Scientist: Which surface of the target, a bacterial TNase-like domain-containing protein, does this antibody Fv cover?

The target sequence is: MSKGKVTRVIDGDTFKVKGGKAIRLANVRAPELGTQGGAKARNELNERIGGKTISYNTAGKSYGRDVANVKVAGKSVNQAMRNKGYVNKGK

The starting design is: VH: EVQLLESGGGLVQPGGSLRLSCAASGFTFSLYDMSWVRQAPGKGLEWVSAIYFNGKNIYYADSVKGRFTISRDNSKNTLYLQMNSLRAEDTAVYYCAREKLGPALGLELWGRGTLVTVSS VL: QSVLTQPPSVSAAPGQKVTISCSGSSSITEHNSFSWYQQLPGTAPKLLIYDNSKRPSGIPDRFSGSKSGTSATLGITGLQTGDEADYYCGTEGDDSNYLVFGGGTKLTVL

Predicted structure:
């Protein structure tokens, strides 16, 4: 279990922590930046984690990012975003 | 046609205040994070402040914390910098800049700048 | 600001090639990509390179960028007198410095 302070929320499924490491939420799919849906998803992730210290377990790598299961205050961020509908269609 | 236009610069005494404005046009302002960058005469670039697209996250350089306030009004396509307790070292051209979308940080669109002179 | 180090000046003749270096500590540069900016005399800066090596639309391919470890390099080939400018590298900082710039490099074309 690793910890990191969130320094920048990139989009609805990706953020950076202090030191510059990029983390992607495992099993979360947000709309692309530059769309209204992308902006909404980014805002929803930012409200949950922005400026906070999060804990995470790395589940893999994708394009130089850690793919991780992320928690804040003991609650899954991944599940909270999936509950908002940020999932692959047809699952 | 895509542009940023700064205004509000001028001459001010130490301890004084100014409010800078940056008018955006030709793009959807509310999708983009924005920055202020300054450049003292004959010197290099110094990042000053940044604000998220929705106004919720704000960052300041240590040299301006507690004195400067960044804000935006997405309904008016305008970015602001309120500068209080100005010092001689705040003398600079102040640029408004639009950040690129995506994970790689870059300032892709710049205004012409507005000069702030703080003279004692 | 001085967390990114650039040479203060470089020079070369028209038609030649130059490189401009930019380096910083691993704590800032290890996971972050570099950008490069050109500032022609009397004008605002302009983005030349982002994400270490990508060119925005309208930037000719004689401008190139790369990153190796904690260092970035801007390459300019086929130098023209109009390339005479100040060049700045930039990268994402930490909480206290969201964005940091190098001190700048003056390119003289003679």
């Amino acid at each position: 279990m690793s910890k990191g302070k969130v320094t920048r929320v990139i989009d609805g499924d990706t953020f950076k922590v202090k030191g510059g490491k990029a983390i992607r939420l495992a099993n979360v799919r947000a709309p692309e930046l530059g769309t209204q849906g992308g902006a909404k998803a980014r805002n929803e992730l930012n409200e949950r984690i922005g400026g906070k210290t999060i804990s995470y377990n790395t589940a893999g790598k994708s394009y130089g990012r850690d793919v991780a299961n992320v928690k804040v205050a003991g609650k899954s961020v991944n599940q909270a975003m999936r509950n908002k509908g940020y999932v692959n269609k047809g699952k | 046609e895509v542009q940023l236009l700064e205004s509000g610069g001028g001459l001010v005494q130490p301890g004084g205040s100014l409010r800078l404005s940056c008018a955006a046009s030709g793009f959807t302002f509310s999708l983009y994070d924005m920055s202020w960058v300054r450049q003292a005469p004959g010197k290099g670039l110094e990042w000053v402040s940044a604000i998220y697209f929705n106004g919720k996250n704000i960052y300041y350089a240590d040299s301006v914390k507690g004195r400067f306030t960044i804000s935006r009004d997405n309904s008016k396509n305008t970015l602001y910098l309120q500068m209080n307790s100005l010092r001689a070292e705040d003398t600079a051209v102040y640029y408004c800049a639009r950040e690129k979308l995506g994970p790689a940080l870059g300032l892709e669109l710049w205004g012409r700048g507005t000069l702030v002179t703080v003279s004692s | 600001q001085s967390v990114l180090t650039q040479p203060p000046s470089v020079s070369a003749a028209p038609g030649q090639k130059v490189t401009i270096s930019c380096s910083g500590s691993s704590s800032i540069t290890e996971h972050n990509s570099f950008s490069w900016y050109q500032q022609l005399p009397g004008t605002a800066p302009k983005l030349l390179i982002y994400d270490n090596s990508k060119r925005p639309s309208g930037i000719p391919d004689r401008f190139s960028g790369s990153k190796s470890g904690t260092s970035a390099t801007l390459g300019i080939t086929g130098l023209q007198t109009g390339d005479e400018a100040d060049y700045y590298c930039g990268t994402e900082g930490d909480d206290s410095n969201y964005l940091v710039f190098g001190g700048g490099t003056k390119l003289t074309v003679l």

Colleague: It covers strands around Arg8 and Lys16, a helix bearing Arg42, and loops around Gly19 and Gly34. Binder residues carry H: or L: for heavy or light chain and are numbered sequentially along each; unprefixed residues are the target's. All structures and binding effects here are predictions from modelled interfaces, not measurements.

Scientist: How would you classify H:Phe53 to Tyr, in CDR-H2: enhancing, neutral or detrimental?

Colleague: Strongly detrimental, by prediction. The phenylalanine rests against the helix at Ala39, Arg42 and Asn43. Tyrosine adds only a hydroxyl, yet no reliable binding arrangement emerges, so there are no new contacts to explain the drop.

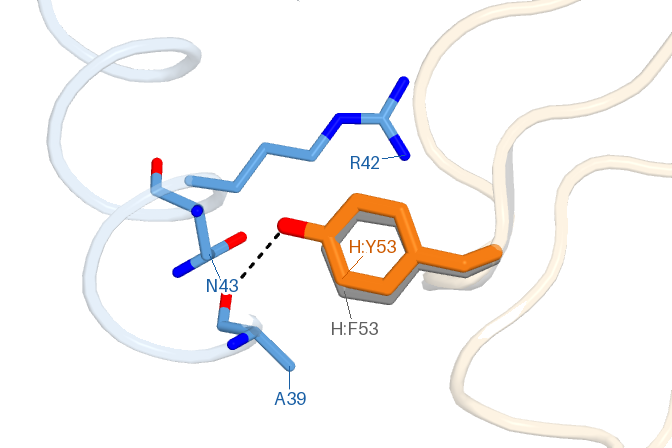
H:Phe53 to Tyr beside Ala39, Arg42 and Asn43, with the old side chain gray, the new orange and target residues blue. Throughout, dashed lines are the polar contacts of just the one model drawn; some don't hold up in repeat predictions, and the text doesn't count them.

Scientist: Which way, if any, would H:Tyr52 to Phe, H:Asn54 to Asp and H:Pro103 to Lys move binding?

Colleague: Sharply downward, the prediction says. Originally, H:Tyr52 hydrogen-bonds to Val9's backbone, H:Asn54 bonds to Asn43, and H:Pro103 touches Arg8 and Ile10. Losing a hydroxyl or putting lysine near Arg8 might hurt, but the modelled complex is too uncertain to tell.

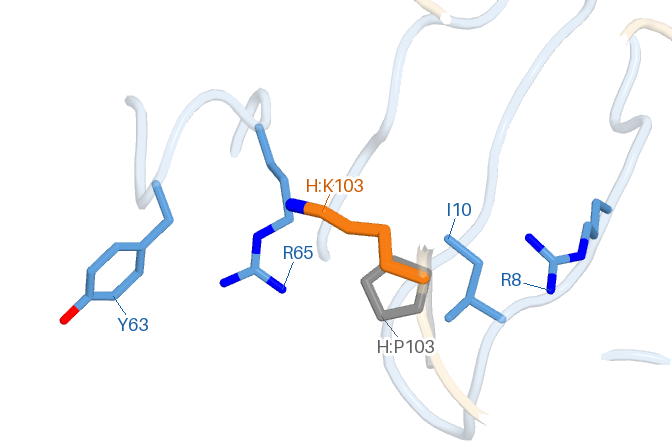
H:Pro103 to Lys, with Arg8, Ile10, Tyr63 and Arg65.

Scientist: Would H:Tyr52 to Phe, H:Tyr59 to Gly and L:Glu92 to Ile disrupt binding?

Colleague: Yes, severe disruption is predicted, again without a dependable structure. These substitutions remove groups that hydrogen-bond to the Val9 and Thr7 backbones and form salt bridges with Arg8 and Lys16. That combined polar loss may be too much.

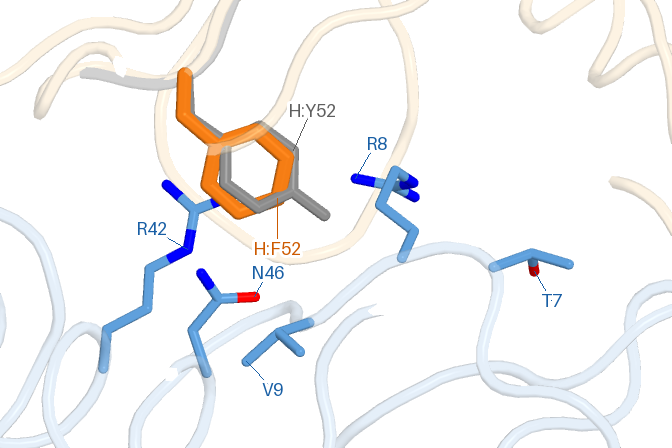
H:Tyr52 to Phe laid onto the earlier design's pose, with Thr7, Arg8, Val9, Arg42 and Asn46.

Scientist: With L:His31 to Tyr, in CDR-L1, would the binder hold on more firmly?

Colleague: No, about as firmly as before, in the model. Either ring lies against Gly20 and Lys21, so the starting design remains the best design so far.

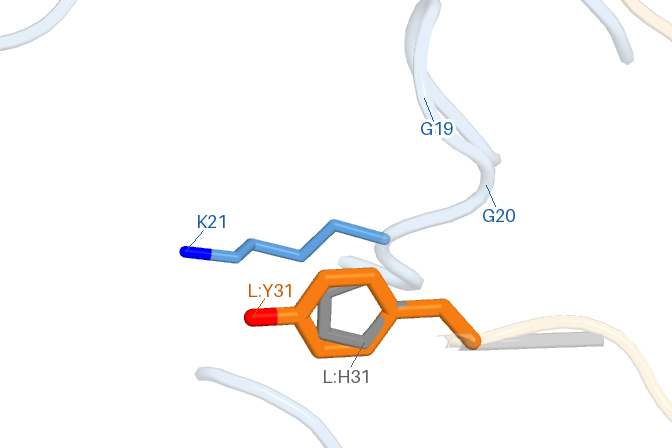
L:His31 to Tyr, with Gly19, Gly20 and Lys21.

Scientist: How would you class H:Leu31 to His, H:Phe53 to Tyr and H:Pro103 to Gln together?

Colleague: Detrimental, as computed. H:His31 touches Thr35 instead of Gly34. H:Tyr53 gains a bond to Asn43's backbone but leaves Ala39, and H:Gln103 exchanges Ile10 for Arg65. Lost nonpolar packing may be the cost.

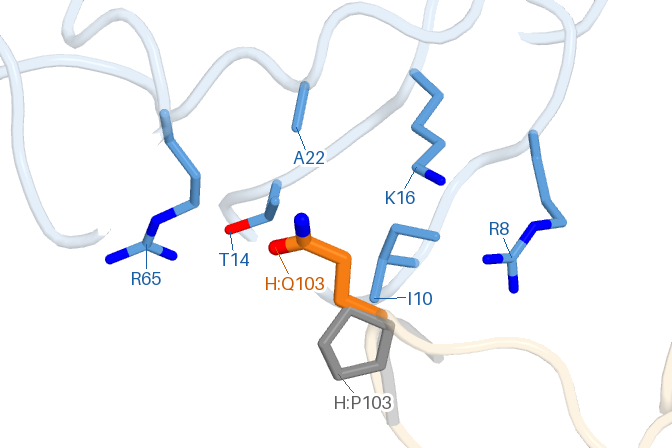
H:Pro103 to Gln, with Arg8, Ile10, Lys16 and Arg65.

Scientist: Where would H:Phe53 to Asp, H:Pro103 to Gln and L:Glu92 to Gln take binding?

Colleague: Predicted binding stays put. H:Asp53 trades helix packing for a salt bridge with Arg42, while uncharged L:Gln92 gives up two salt bridges. H:Gln103 loses Ile10 but keeps its backbone bond to Arg8, and H:Gly102 adds another. Gains and losses may cancel.

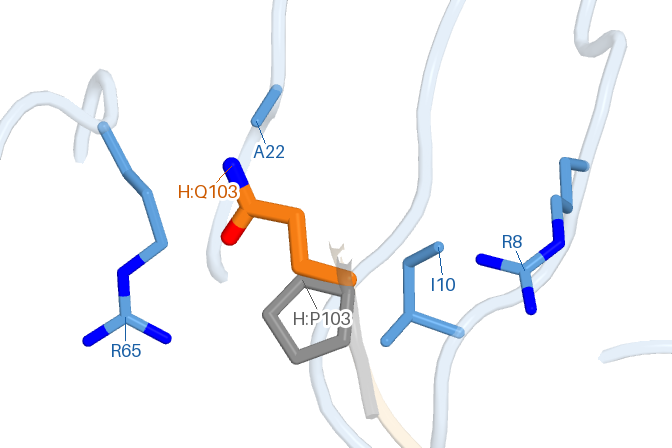
H:Pro103 to Gln, with Arg8, Ile10, Ala22 and Arg65.

Scientist: Would L:His31 to Tyr, L:Asn32 to Phe and L:Ser96 to Gly disturb binding?

Colleague: No, they enhance predicted binding, making this the best design so far. L:Phe32 exchanges a hydrogen bond to Lys16 for packing on Gly19 and Gly20, where the lack of side chains lets a ring approach the backbone. L:Thr29 also engages Gly19, and H:Pro103's backbone bonds to Lys16. L:Tyr31 alone was neutral and L:Gly96 makes no lasting contact, so the phenylalanine is a plausible but unproven cause.

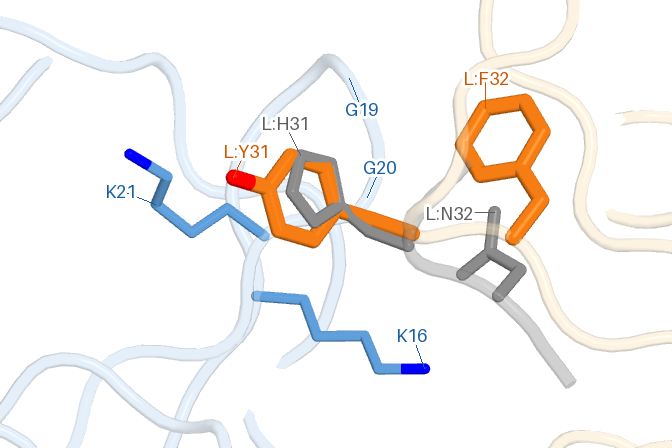
L:His31 to Tyr and L:Asn32 to Phe, with Lys16, Gly19, Gly20 and Lys21.

Scientist: Building on that, would H:Leu105 to Phe, in CDR-H3, give a firmer hold?

Colleague: No, the expected hold is similar. Leucine packs against Arg8 and phenylalanine only grazes it, suggesting that this contact matters little.

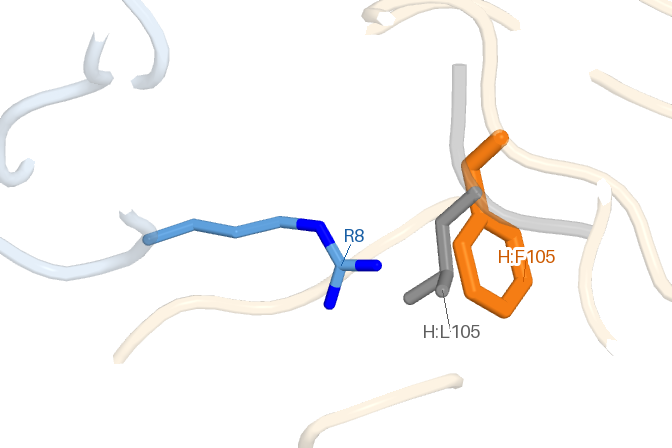
H:Leu105 to Phe, with Arg8.

Scientist: What is the verdict on H:Ala104 to Val, H:Leu105 to Phe and L:Ile28 to Val?

Colleague: Neutral, by prediction. Both heavy-chain positions loosen their contact with Arg8, and position L:28 stays off the target. L:Asp95 gains a salt bridge with Lys5 and L:Tyr98 a hydrogen bond to Arg8, without net benefit. None of these substitutions is kept.

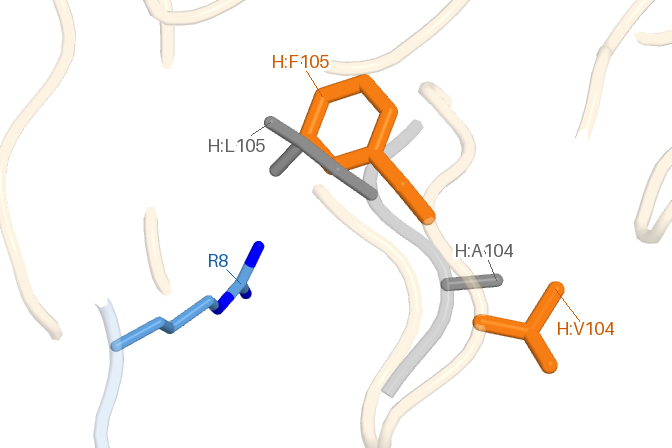
H:Leu105 to Phe and H:Ala104 to Val, with Arg8.

Scientist: In what direction, if any, would H:Pro103 to Ile move binding?

Colleague: Upward in the prediction, so this becomes the best design so far. Isoleucine loses the backbone bond to Arg8, keeps the one to Lys16, and extends its packing from Ile10 to Lys16 and Arg65. A branched nonpolar side chain probably suits Ile10 and the hydrocarbon stems of those basic residues.

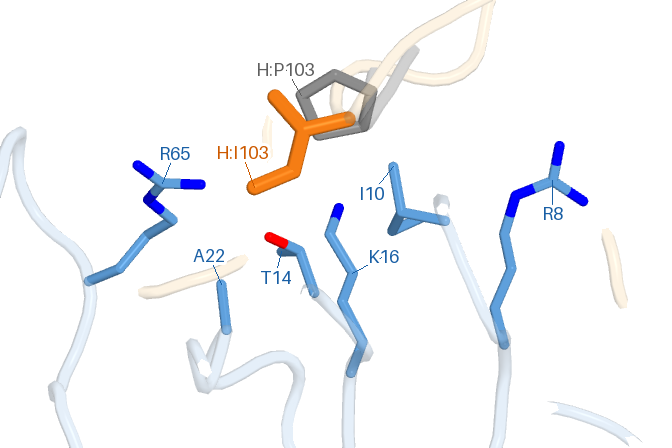
H:Pro103 to Ile, with Arg8, Ile10, Lys16 and Arg65.

Scientist: Would adding H:Phe53 to Asn, H:Ala104 to Val and L:Tyr98 to Ser disrupt binding?

Colleague: No, modelled binding improves, and all three join the best design so far. H:Asn53 hydrogen-bonds to Arg42 instead of packing on the helix. H:Val104 and H:Tyr52 gain packing on Arg8 as L:Ser98 withdraws from it, and H:Leu31 reaches Gln36. H:Lys56 loses Asn43 and Glu47, and H:Tyr59 loses Thr7. The interface seems to resettle, and no single substitution can be credited.

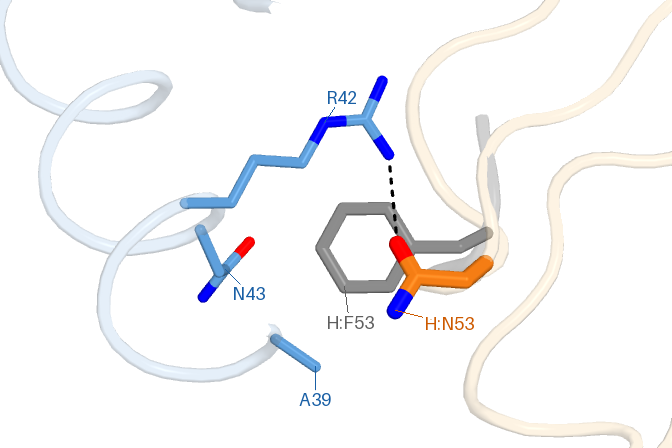
H:Phe53 to Asn, with Ala39, Arg42 and Asn43.

Scientist: In this setting, would H:Leu105 to Phe tighten the grip?

Colleague: No, the computed grip is much the same. The leucine now has no stable contact, and the larger ring merely brushes Arg8.

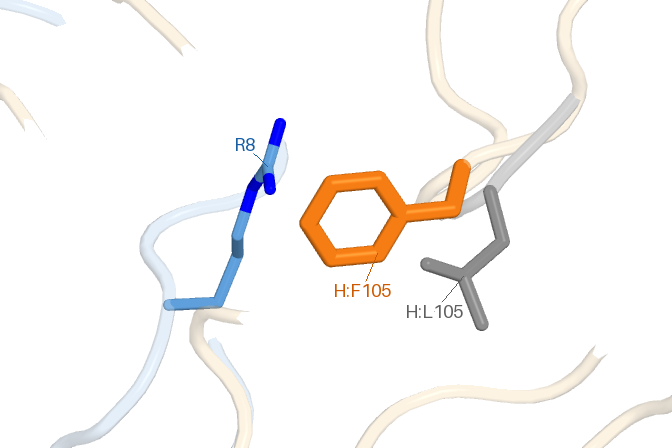
H:Leu105 to Phe, with Arg8.

Scientist: Is H:Ile103 to Val enhancing, neutral or detrimental?

Colleague: Neutral, in the model. In the resettled interface the isoleucine no longer touches the target consistently, nor does valine, which may be why one carbon fewer makes little difference.

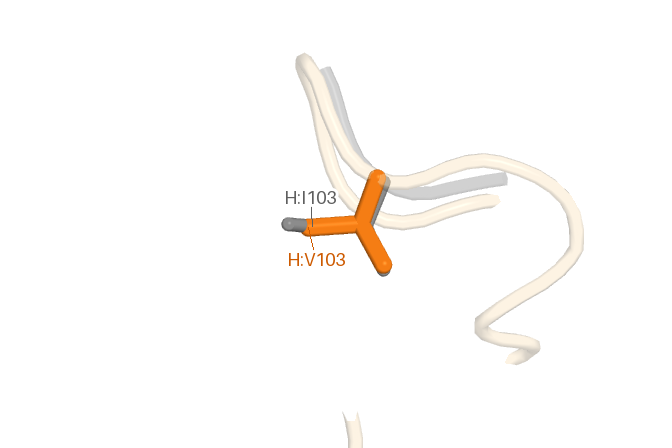
H:Ile103 to Val, with no target residue close enough to draw.

Scientist: Which way would L:Ile28 to Val shift binding?

Colleague: Neither way, by prediction. Both side chains stay clear of the target at this CDR-L1 position.

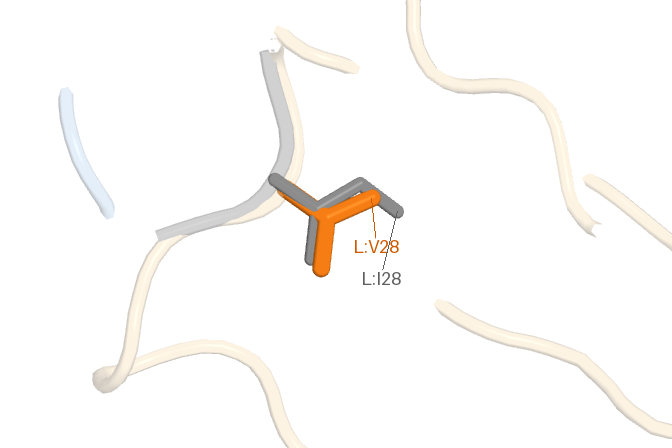
L:Ile28 to Val, with no target residue close enough to draw.

Scientist: Would H:Leu105 to Tyr, L:Phe32 to Asn and L:Glu92 to Asp disrupt binding?

Colleague: Yes, predicted binding weakens. L:Asp92 preserves the Lys16 salt bridge and H:Tyr105 just skims Arg8, but L:Asn32 leaves Gly19 and Gly20, and L:Thr29 stops packing on Gly19. Uncovering that loop is the likeliest explanation, though it is not isolated.

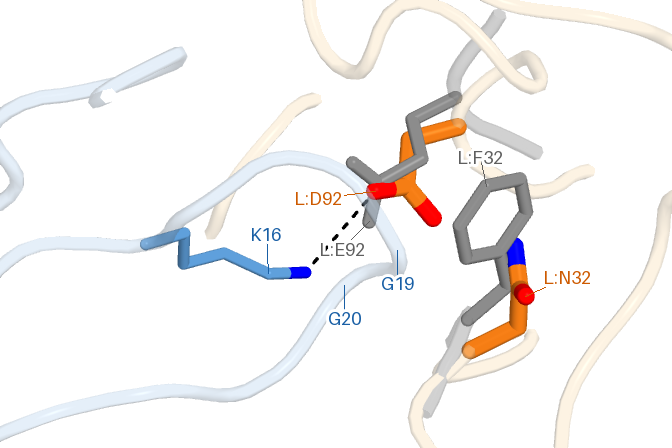
L:Glu92 to Asp and L:Phe32 to Asn, with Lys16, Gly19 and Gly20.

Scientist: With H:Leu31 to Lys, H:Tyr52 to Met and L:Asp95 to Thr, would the binder hold more firmly?

Colleague: No, less firmly, as modelled. H:Lys31 replaces packing on Gly34 and Gln36 with a bond to Gly34's backbone. H:Met52 keeps Arg8 but loses Arg42, H:Asn57 loses its bond to Asn46, and L:Thr95 drops a faint contact with Thr7. Flexible methionine may span two arginines less well than a ring.

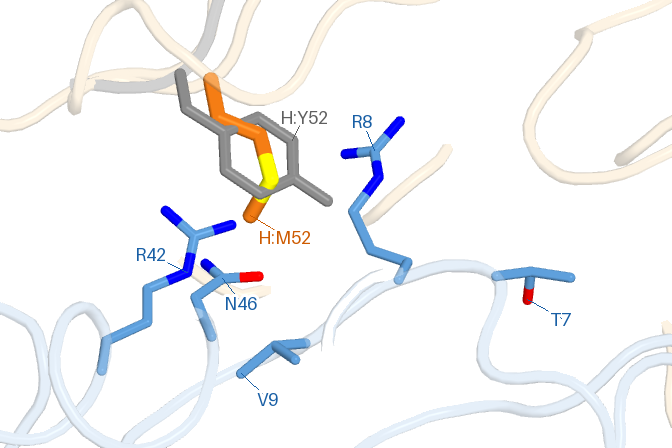
H:Tyr52 to Met, with Thr7, Arg8, Val9, Arg42 and Asn46.

Scientist: How would you classify H:Glu99 to Gln, in CDR-H3?

Colleague: Neutral, the prediction says. Its salt bridge with Arg8 disappears, as do H:Asp33's bridge and H:Val104's packing there. However, the H:Gly102 and H:Ile103 backbones now bond to Arg8, and H:Ile103 regains Ile10, which may compensate.

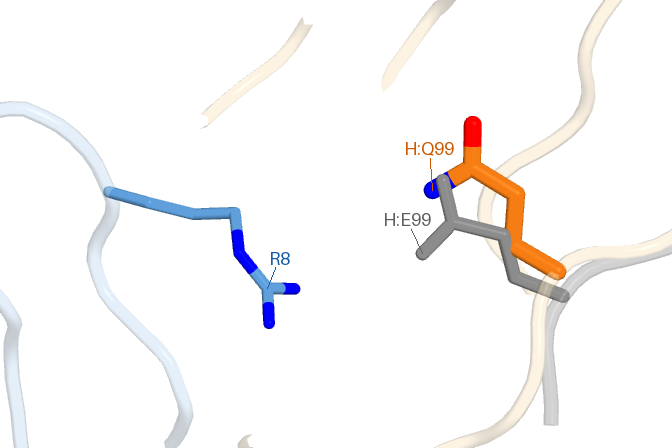
H:Glu99 to Gln, with Arg8.

Scientist: Which design is best overall?

Colleague: The one carrying H:Asn53, H:Ile103, H:Val104, L:Tyr31, L:Phe32, L:Gly96 and L:Ser98. It is predicted to bind far better than the starting design, with a confidently modelled interface.

Its sequence is: VH: EVQLLESGGGLVQPGGSLRLSCAASGFTFSLYDMSWVRQAPGKGLEWVSAIYNNGKNIYYADSVKGRFTISRDNSKNTLYLQMNSLRAEDTAVYYCAREKLGIVLGLELWGRGTLVTVSS VL: QSVLTQPPSVSAAPGQKVTISCSGSSSITEYFSFSWYQQLPGTAPKLLIYDNSKRPSGIPDRFSGSKSGTSATLGITGLQTGDEADYYCGTEGDDGNSLVFGGGTKLTVL

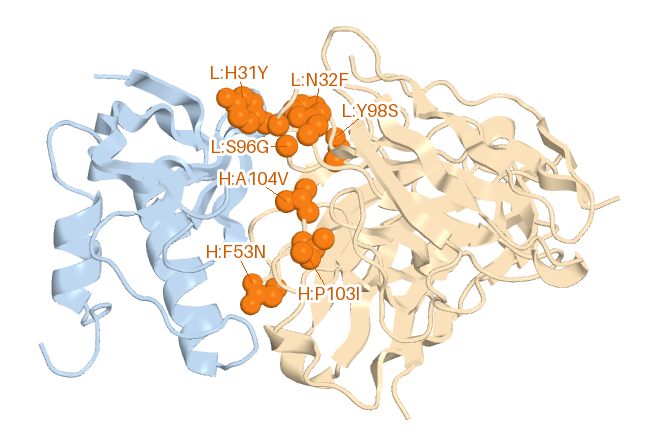
The final complex, with the target pale blue, the binder pale orange and side chains that differ from the start as orange spheres.

Scientist: So what does this target want from a binder?

Colleague: The predictions favor acidic and aromatic partners for its basic residues. H:Asp33 pairs with Arg8 and Arg42, H:Tyr52 packs on both, and an acid at L:92 meets Lys16, although H:Glu99's charge appears dispensable. Small polar H:Asn53 and H:Asn57 bond to the helix at Arg42 and Asn46.

They also favor rings at L:31 and L:32 over the glycine-rich turn, leucine at H:31 against Gly34 and Gln36, and branched nonpolar residues at H:103 and H:104. Extra bulk at H:105 or trimming L:28 offers little. They argue against tyrosine at H:53 and, on evidence from combined substitutions only, against replacing H:Tyr52 or H:Leu31, putting lysine at H:103, or removing the ring at L:32.